# Mutating a nanobody against a DUF7696 family protein

The target, a DUF7696 family protein from Burkholderiaceae: MLLKNNLDTRIAEVIRSRISEERAYFDTSSPQWREQCEAADAATRTERERGVLLSHITETRGHATAERISRNAEAYRKSAIFFLETVSKRPRGGLLTFSANC

The starting binder, a nanobody (VHH): QVQLVESGGGLVQAGGSLRLSCAASRSTFVPILMGWYRQAPGKQRELVADIFNSGGADYADSVKGRFTIARDNAKNTAYLQMNSLKPEDTAVYYCNALSFRRRDRDLWGQGTQVTVSS

In silico complex, binder last:
């Protein structure tokens, strides 16, 4: 197959960058933070790799945990796609009104 | 509330160089994306360059090879190195930061003037 899709690379970059940002505002010692990081990691992987990871989590930690991670990974991917679409449309104007009010 | 402060603008002759800086007011604010936009008189604001906190950068075609964006996450500062400046680069340059934080989602600086004389 041809060269890897630049969109997949950009999605992963947004997700990694988002986790980096969230680290500053989250209790990083919490189990919730660890699960959040697992979801972000899952979200940056290929569909095949993500499936293998989620199967392992199901076997070792149960279906309910794997389902939470899977749903949160999907949310990370959807948010990243939306973010990239927003960024790609930025030069179109309408920005000055919020700048003046901040 | 986080604020962005630009510096480094000014008057320069064509062919010259300037380096713009954009500092965020809180060191713990590490936005996903920081970037520079510019607006010339009578024109719409346009993207010049942006950079993720992971280091991935992108450039407008009109500045590729002449401008370099960089970012220091520890200082929460973005830099735009502008080389081989042309009169058409004359504009107000605005720093922008995009974040998933609700209160600081889309922040803009006040702008710094860059004037390139022929």
């Amino acid at each position: 197959m041809l060269l890897k899709n630049n969109l997949d690379t950009r999605i992963a970059e947004v997700i990694r960058s988002r986790i980096s940002e969230e680290r500053a505002y989250f209790d990083t010692s919490s189990p919730q933070w660890r699960e959040q990081c697992e979801a972000a990691d899952a979200a940056t992987r290929t569909e095949r790799e993500r499936g293998v990871l989620l199967s392992h989590i199901t076997e070792t930690r149960g279906h309910a945990t794997a389902e939470r991670i899977s749903r949160n990974a999907e949310a990370y991917r959807k948010s990243a796609i939306f973010f990239l679409e927003t960024v790609s449309k930025r030069p179109r104007g309408g920005l000055l009104t919020f700048s003046a009010n901040c | 509330q986080v604020q962005l402060v630009e510096s480094g603008g000014g008057l320069v002759q064509a062919g010259g160089s300037l380096r713009l800086s954009c500092a965020a007011s809180r060191s713990t604010f590490v936005p996903i994306l920081m970037g520079w936009y510019r607006q010339a008189p009578g024109k719409q604001r346009e993207l010049v360059a942006d950079i993720f906190n992971s280091g991935g950068a992108d450039y407008a075609d009109s500045v590729k090879g002449r401008f370099t964006i960089a970012r220091d996450n520890a200082k929460n500062t973005a830099y735009l190195q502008m080389n081989s400046l042309k009169p058409e680069d004359t504009a107000v340059y605005y720093c922008n930061a995009l974040s998933f934080r609700r209160r600081d989602r889309d922040l803009w600086g006040q702008g710094t003037q860059v004037t390139v004389s022929s």

The site is mostly helical. One stretch of the target, from R10 to Y25, mixes charged residues such as E13, R18 and E21 with V14 and S17. Another presents S79, F83, T86 and V87, followed by a loop carrying R90, P91 and R92.

All structures here, and all verdicts on whether binding rises, falls or holds, come from computation rather than experiment. Numbering is sequential along each chain, not by an antibody scheme. Mutations are always in the binder, and each design is built from and compared with the parent sequence, meaning the best one so far.

## N53T and N96Y

In this double mutant, predicted target binding is greatly diminished. In the parent, N53 in CDR2 hydrogen-bonds to the side chain and backbone of target S17, while N96 in CDR3 hydrogen-bonds to target R90. Threonine branches close to the backbone and tyrosine is much larger than asparagine, so neither is likely to reproduce those bonds. The mutant has no reliable modelled pose, and the two effects cannot be separated.

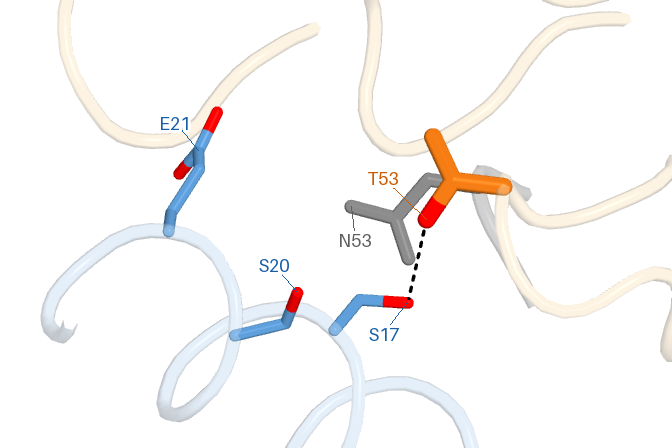
N53T beside target S17, S20 and E21, with the old side chain in gray, the new one in orange and target residues in blue. Dashes in these pictures mark polar contacts in a single prediction; the description keeps to bonds found in a majority of the models.

## F29I and N96E

The predicted affinity conferred by F29I with N96E trails that of the parent sequence. F29 in CDR1 only grazes target Y25. Glutamate at binder position 96 might seem a natural partner for target R90, but a salt bridge needs suitable geometry as well as opposite charges. The modelled complex is too uncertain to show whether one forms, or which mutation is responsible.

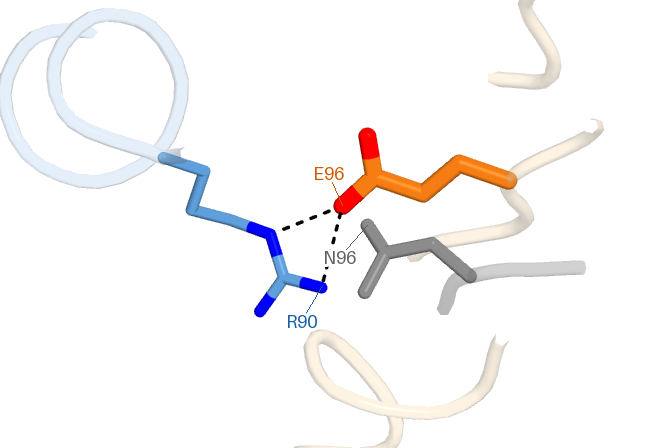
N96E shown with target R90.

## N53Q

It seems from the model that the N53Q variant binds the target less strongly than the parent sequence. Glutamine keeps the amide but holds it one methylene farther out. No dependable pose emerges, though a reasonable inference is that the hydrogen bonds to target S17 suit the shorter reach of asparagine.

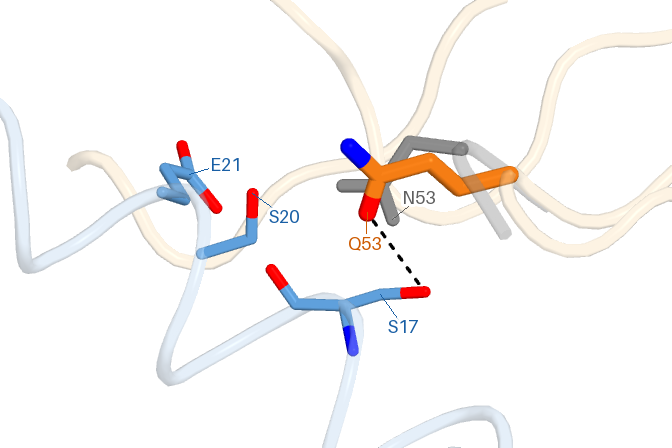
N53Q shown with target S17, S20 and E21.

## D106L

In mutant D106L, computed target binding is roughly preserved. D106 in CDR3 forms a salt bridge with target R90, whereas leucine rests against target T86 and V87. The binder shifts: its F100 gains contact with target S17, its I32 and L33 leave target R18 and F83 respectively, and its N53 loses the bond to the target S17 backbone. New nonpolar contact may offset these losses. With no clear gain, the mutation is not carried forward.

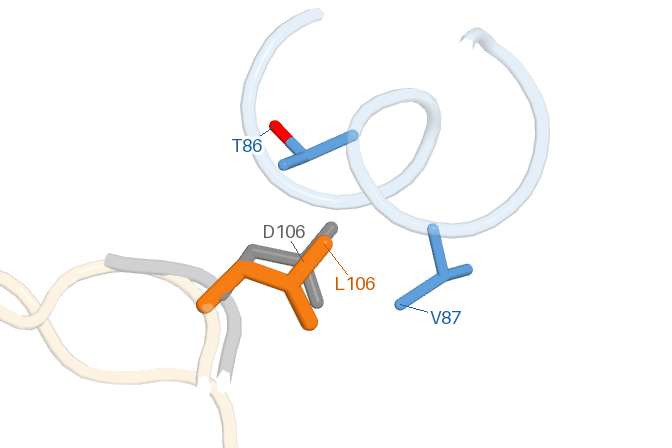
D106L with target T86 and V87, the old binder laid onto the new pose.

## I32L and R101S

The affinity expected from I32L with R101S falls far short of the parent's. I32 in CDR1 lies against target S17, R18 and F83, linking the two helical stretches, and R101 in CDR3 lies against target Y25. Leucine changes the branching in that junction, and serine lacks the long chain that can cover a ring. Either could matter, but the mutant cannot be placed reliably.

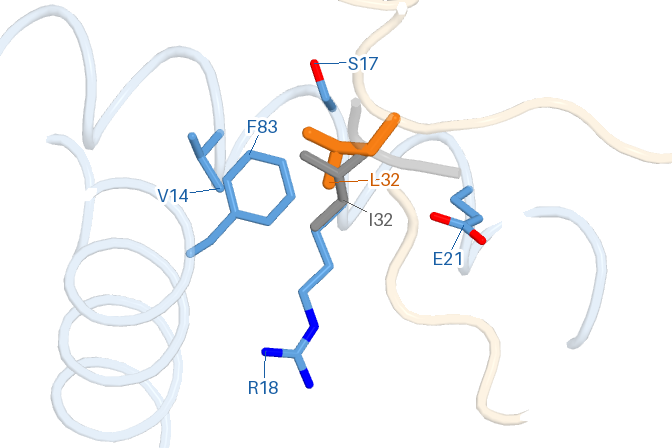
I32L among target V14, S17, R18, E21 and F83.

## L33F and F52Y

This variant is predicted to bind much less strongly than the parent sequence. L33 in CDR1 meets the hydrophobic target residues F83 and V87, and F52 in CDR2 meets target R10, E13, V14 and F83. A ring at position 33 may crowd the patch, or a hydroxyl at 52 may lack a partner. There is no trustworthy structure to decide between these ideas.

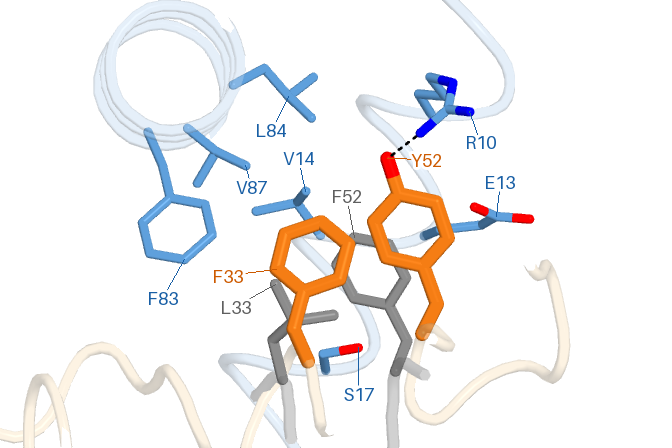
F52Y and L33F with target R10, E13, V14, S17, F83, L84 and V87.

## S99L

With S99L, modelled target binding is sharply diminished. The hydroxyl of S99 in CDR3 hydrogen-bonds to target E21. Leucine cannot make that bond and would bring nonpolar bulk close to a carboxylate. Its actual placement is unresolved, but this single mutation suggests that a small polar residue suits the position.

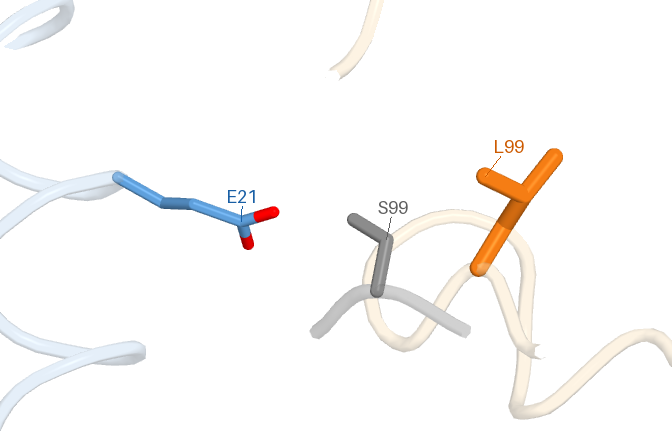
S99L shown with target E21.

## F100N and R101G

The computed affinity of this pair lies far below that of the parent sequence. F100 in CDR3 nestles against target R18, S79 and F83, and its backbone hydrogen-bonds to target E21. Asparagine gives up the broad aromatic surface, while glycine removes the side chain that meets target Y25 and may loosen the loop. Both are plausible costs, although the model settles on no clear pose.

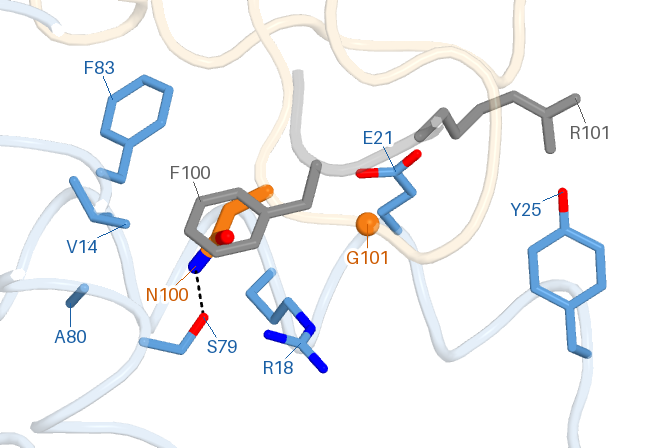
F100N and R101G with target V14, R18, E21, Y25, S79, A80 and F83.

## F29P and L98I

In the prediction, this variant binds far more weakly than the parent sequence. L98 in CDR3 touches target F83 and R90, and isoleucine offers the same volume in a different shape. F29 has little target contact to lose, but proline could distort CDR1. Without a credible pose, the loss cannot be assigned to either.

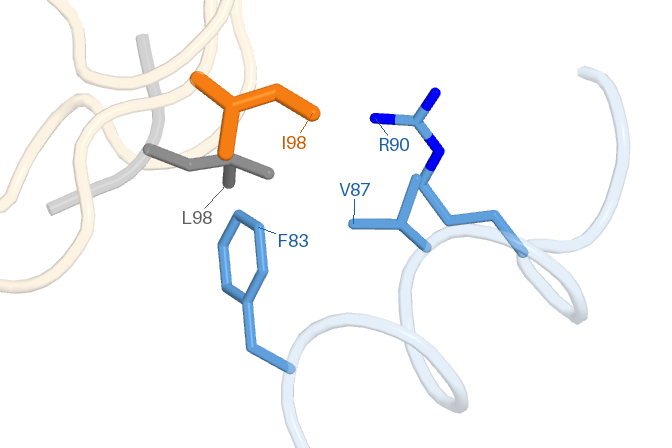
L98I beside target F83, V87 and R90.

## T28S and L98G

In this mutant, expected target binding is greatly reduced, and its position on the target is uncertain. T28 in CDR1 bonds to target Y25 through its backbone, which serine could also do. Glycine at binder position 98 deletes the side chain that meets target F83 and R90. That looks like the harsher change chemically, but it is not tested alone.

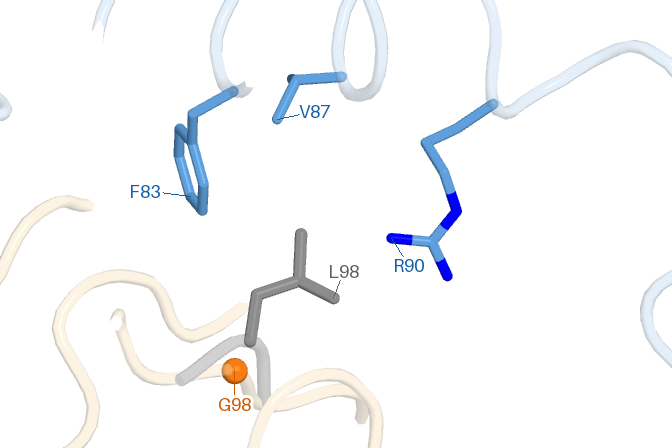
L98G with target F83, V87 and R90, the variant laid onto the parent's pose.

## D106W

The predicted affinity conferred by D106W trails that of the parent sequence. Tryptophan cannot keep the salt bridge to target R90, but leucine gives it up at no evident net cost. The large, rigid indole may therefore be the difficulty, though no firm pose is available to confirm this.

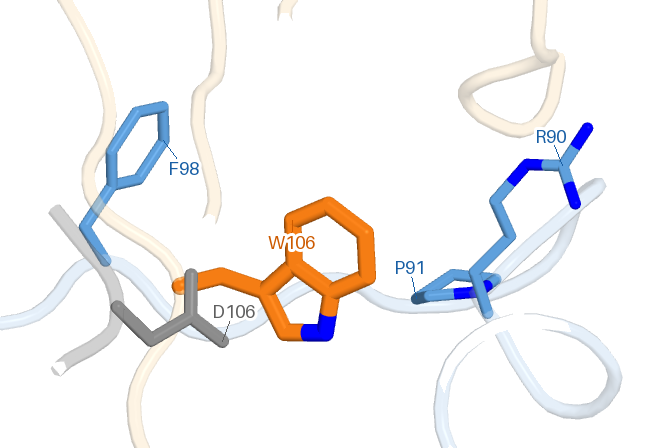
D106W beside target R90, P91 and F98.

## F52A and S99N

It seems from the calculation that this variant binds much less strongly than the parent sequence. Alanine removes the ring that covers target V14 and F83, and asparagine replaces the hydroxyl bonded to target E21 with a larger amide. Lost packing and a disturbed polar contact could both contribute, but the new contacts cannot be read with confidence.

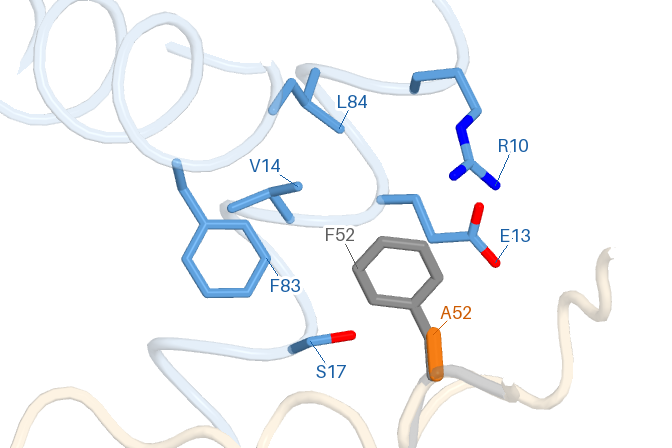
F52A with target R10, E13, V14, S17, F83 and L84, the variant laid onto the parent's pose.

## F52W

In mutant F52W, predicted target binding is enhanced. Tryptophan keeps the contacts with target V14 and F83 and gives up those with target R10 and E13. Elsewhere, the binder's framework residue Y37 gains contact with target P91, and the backbone of binder R101 bonds to target E21. Binder S54 loses its hydrogen bonds to target E13 and S17.

The broader ring probably covers the hydrophobic patch more effectively, and together with the adjustments elsewhere this appears to outweigh the lost bonds. F52W is carried forward as the new parent sequence.

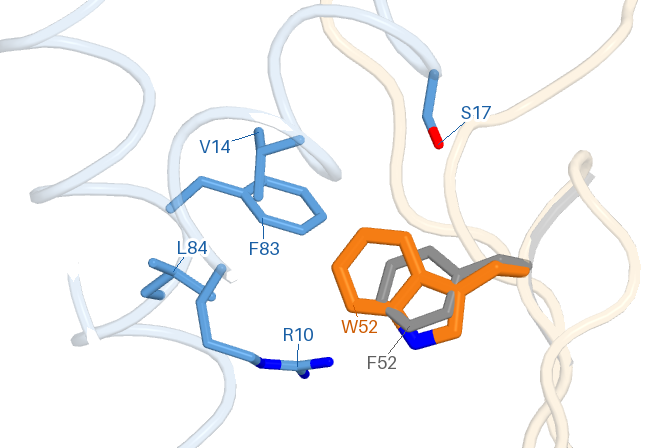
F52W with target R10, V14, S17, F83 and L84, the old binder laid onto the new pose.

## I32T and F100H

The modelled affinity conferred by I32T with F100H far exceeds that of the parent sequence. T32 still lies against target S17 and F83. It loses target R18 but hydrogen-bonds to target E21 through both side chain and backbone. Threonine is branched like isoleucine and adds a hydroxyl, which plausibly suits a spot between an aromatic ring and a carboxylate.

H100 keeps the contacts with target R18 and F83 and the backbone bond to target E21, but lacks those that the parent's F100 makes with target V14 and S79. Binder V30 and L98 now reach target A24 and T86 respectively, while binder S99 lets go of target E21. The gain belongs to the pair, and both mutations join F52W in the parent sequence.

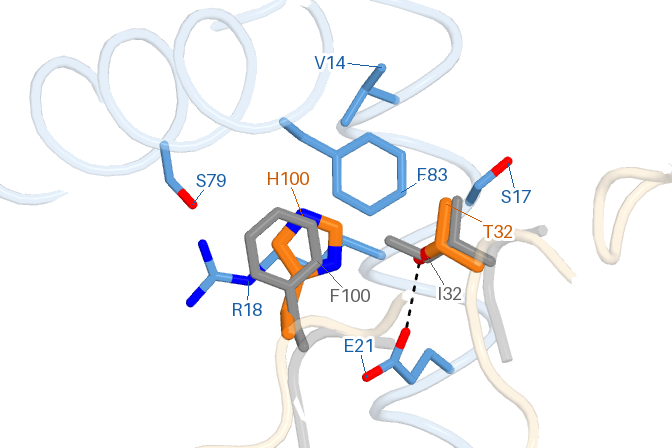
F100H and I32T with target V14, S17, R18, E21, S79 and F83.

## H100N

The H100N variant is expected to bind far less strongly than the parent sequence. Like histidine, asparagine touches target R18 and F83 and keeps the backbone bond to target E21, so its own contacts do not explain the drop. Nearby, binder V30 leaves target A24, and target E21 regains binder S99 but loses the backbone of binder R101. A flat ring at position 100 may support the surrounding loops better than a small amide does.

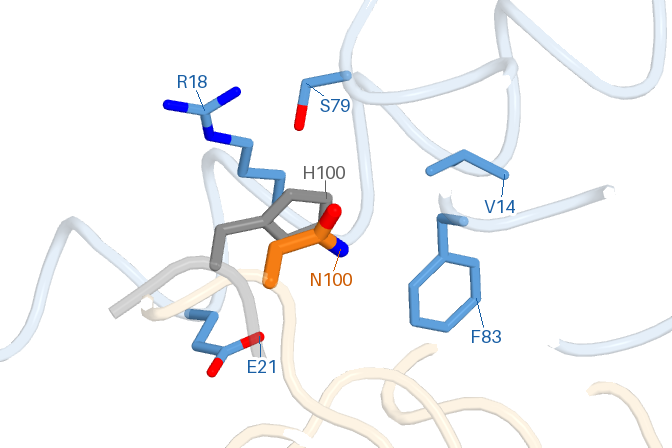
H100N among target V14, R18, E21, S79 and F83.

## S99H

With S99H, computed target binding is severely diminished, and no convincing pose is found. In the current parent, S99 only brushes target E21 and F83, so a lost hydrogen bond to the target is an unlikely explanation. More probably, there is too little room for a ring, or serine helps shape CDR3.

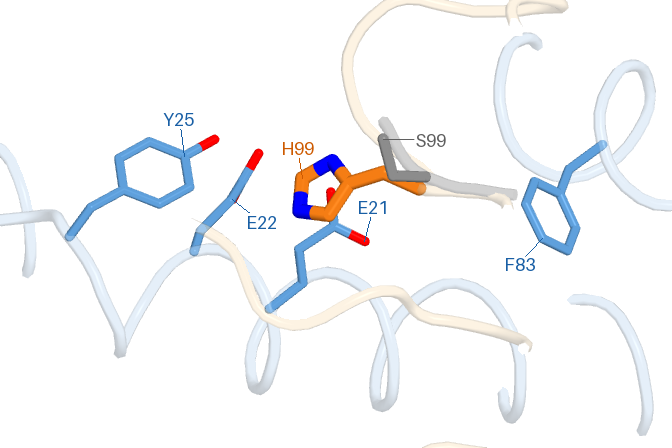
S99H with target E21, E22, Y25 and F83, the variant laid onto the parent's pose.

## S99N

The affinity predicted for S99N is far below that of the parent sequence. Asparagine makes the same marginal contact with target E21 and F83, but the binder moves. Its V30 leaves target A24, and the backbones of its T32 and R101 lose their bonds to target E21. Leucine, histidine and asparagine differ in chemistry but are all larger than serine, which points to size as the constraint.

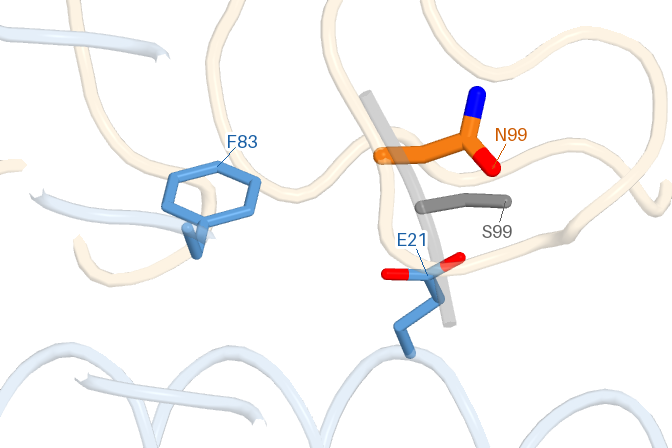
S99N beside target E21 and F83.

## G56R and H100F

It seems from the model that this variant binds the target more strongly than the parent sequence. G56 in CDR2 has no persistent target contact in the parent, whereas arginine reaches target E13 to form a salt bridge. It also approaches the positive charge of target R10, which may temper the benefit. Restoring F100 recovers contact with target V14 and S79 while keeping target R18, F83 and E21 engaged. Either change could supply the gain, and both are kept.

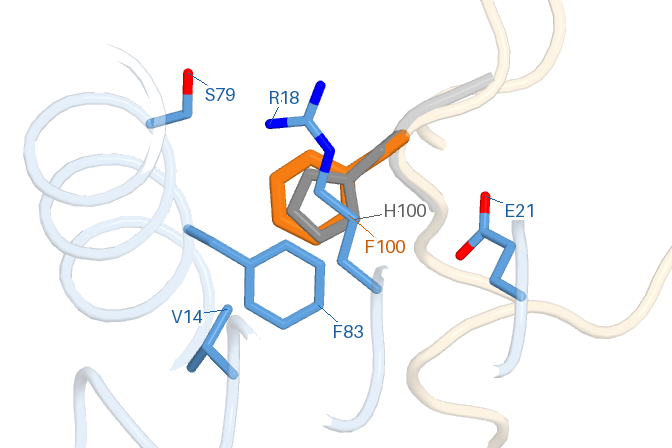
H100F among target V14, R18, E21, S79 and F83.

## The resulting design: I32T, F52W and G56R

The best design overall: QVQLVESGGGLVQAGGSLRLSCAASRSTFVPTLMGWYRQAPGKQRELVADIWNSGRADYADSVKGRFTIARDNAKNTAYLQMNSLKPEDTAVYYCNALSFRRRDRDLWGQGTQVTVSS

It is predicted to bind far more strongly than the starting nanobody, and its interface is modelled with confidence. Position 100 is phenylalanine again, so the overall gain does not require histidine there.

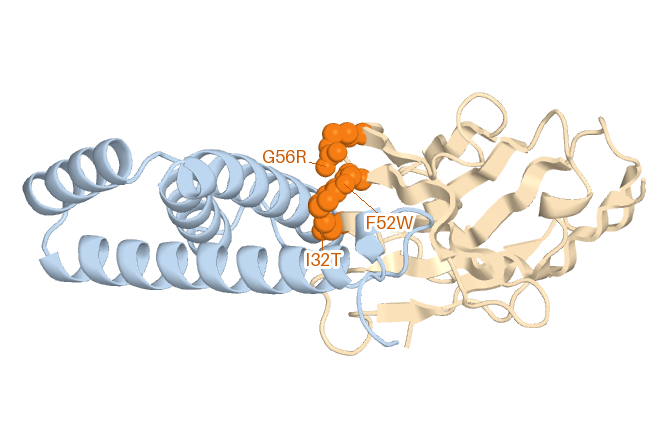
The whole final complex, with the target in pale blue, the binder in pale orange and the side chains changed by I32T, F52W and G56R as orange spheres.

## What this target wants from a binder

The predictions favor a hydrophobic center built around target F83, with target V14 and V87 at its sides. The binder covers it with tryptophan at 52, leucines at 33 and 98, and a ring at 100, where both phenylalanine and histidine appear in improved designs.

Around that center, they favor well-placed polar groups. Target E21 is held by binder T32 and the backbone of binder positions 100 and 101, and target S17 by binder N53. Target R90 pairs with binder N96 and D106, although leucine is tolerated at 106, and target E13 pairs with binder R56. The support for T32 and R56 comes only from paired mutations.

The predictions argue against enlarging binder S99, lengthening N53, or placing asparagine at 100 or tryptophan at 106. Changes at binder positions 33, 96, 98 and 101 also call for caution, though each is tested only alongside another mutation.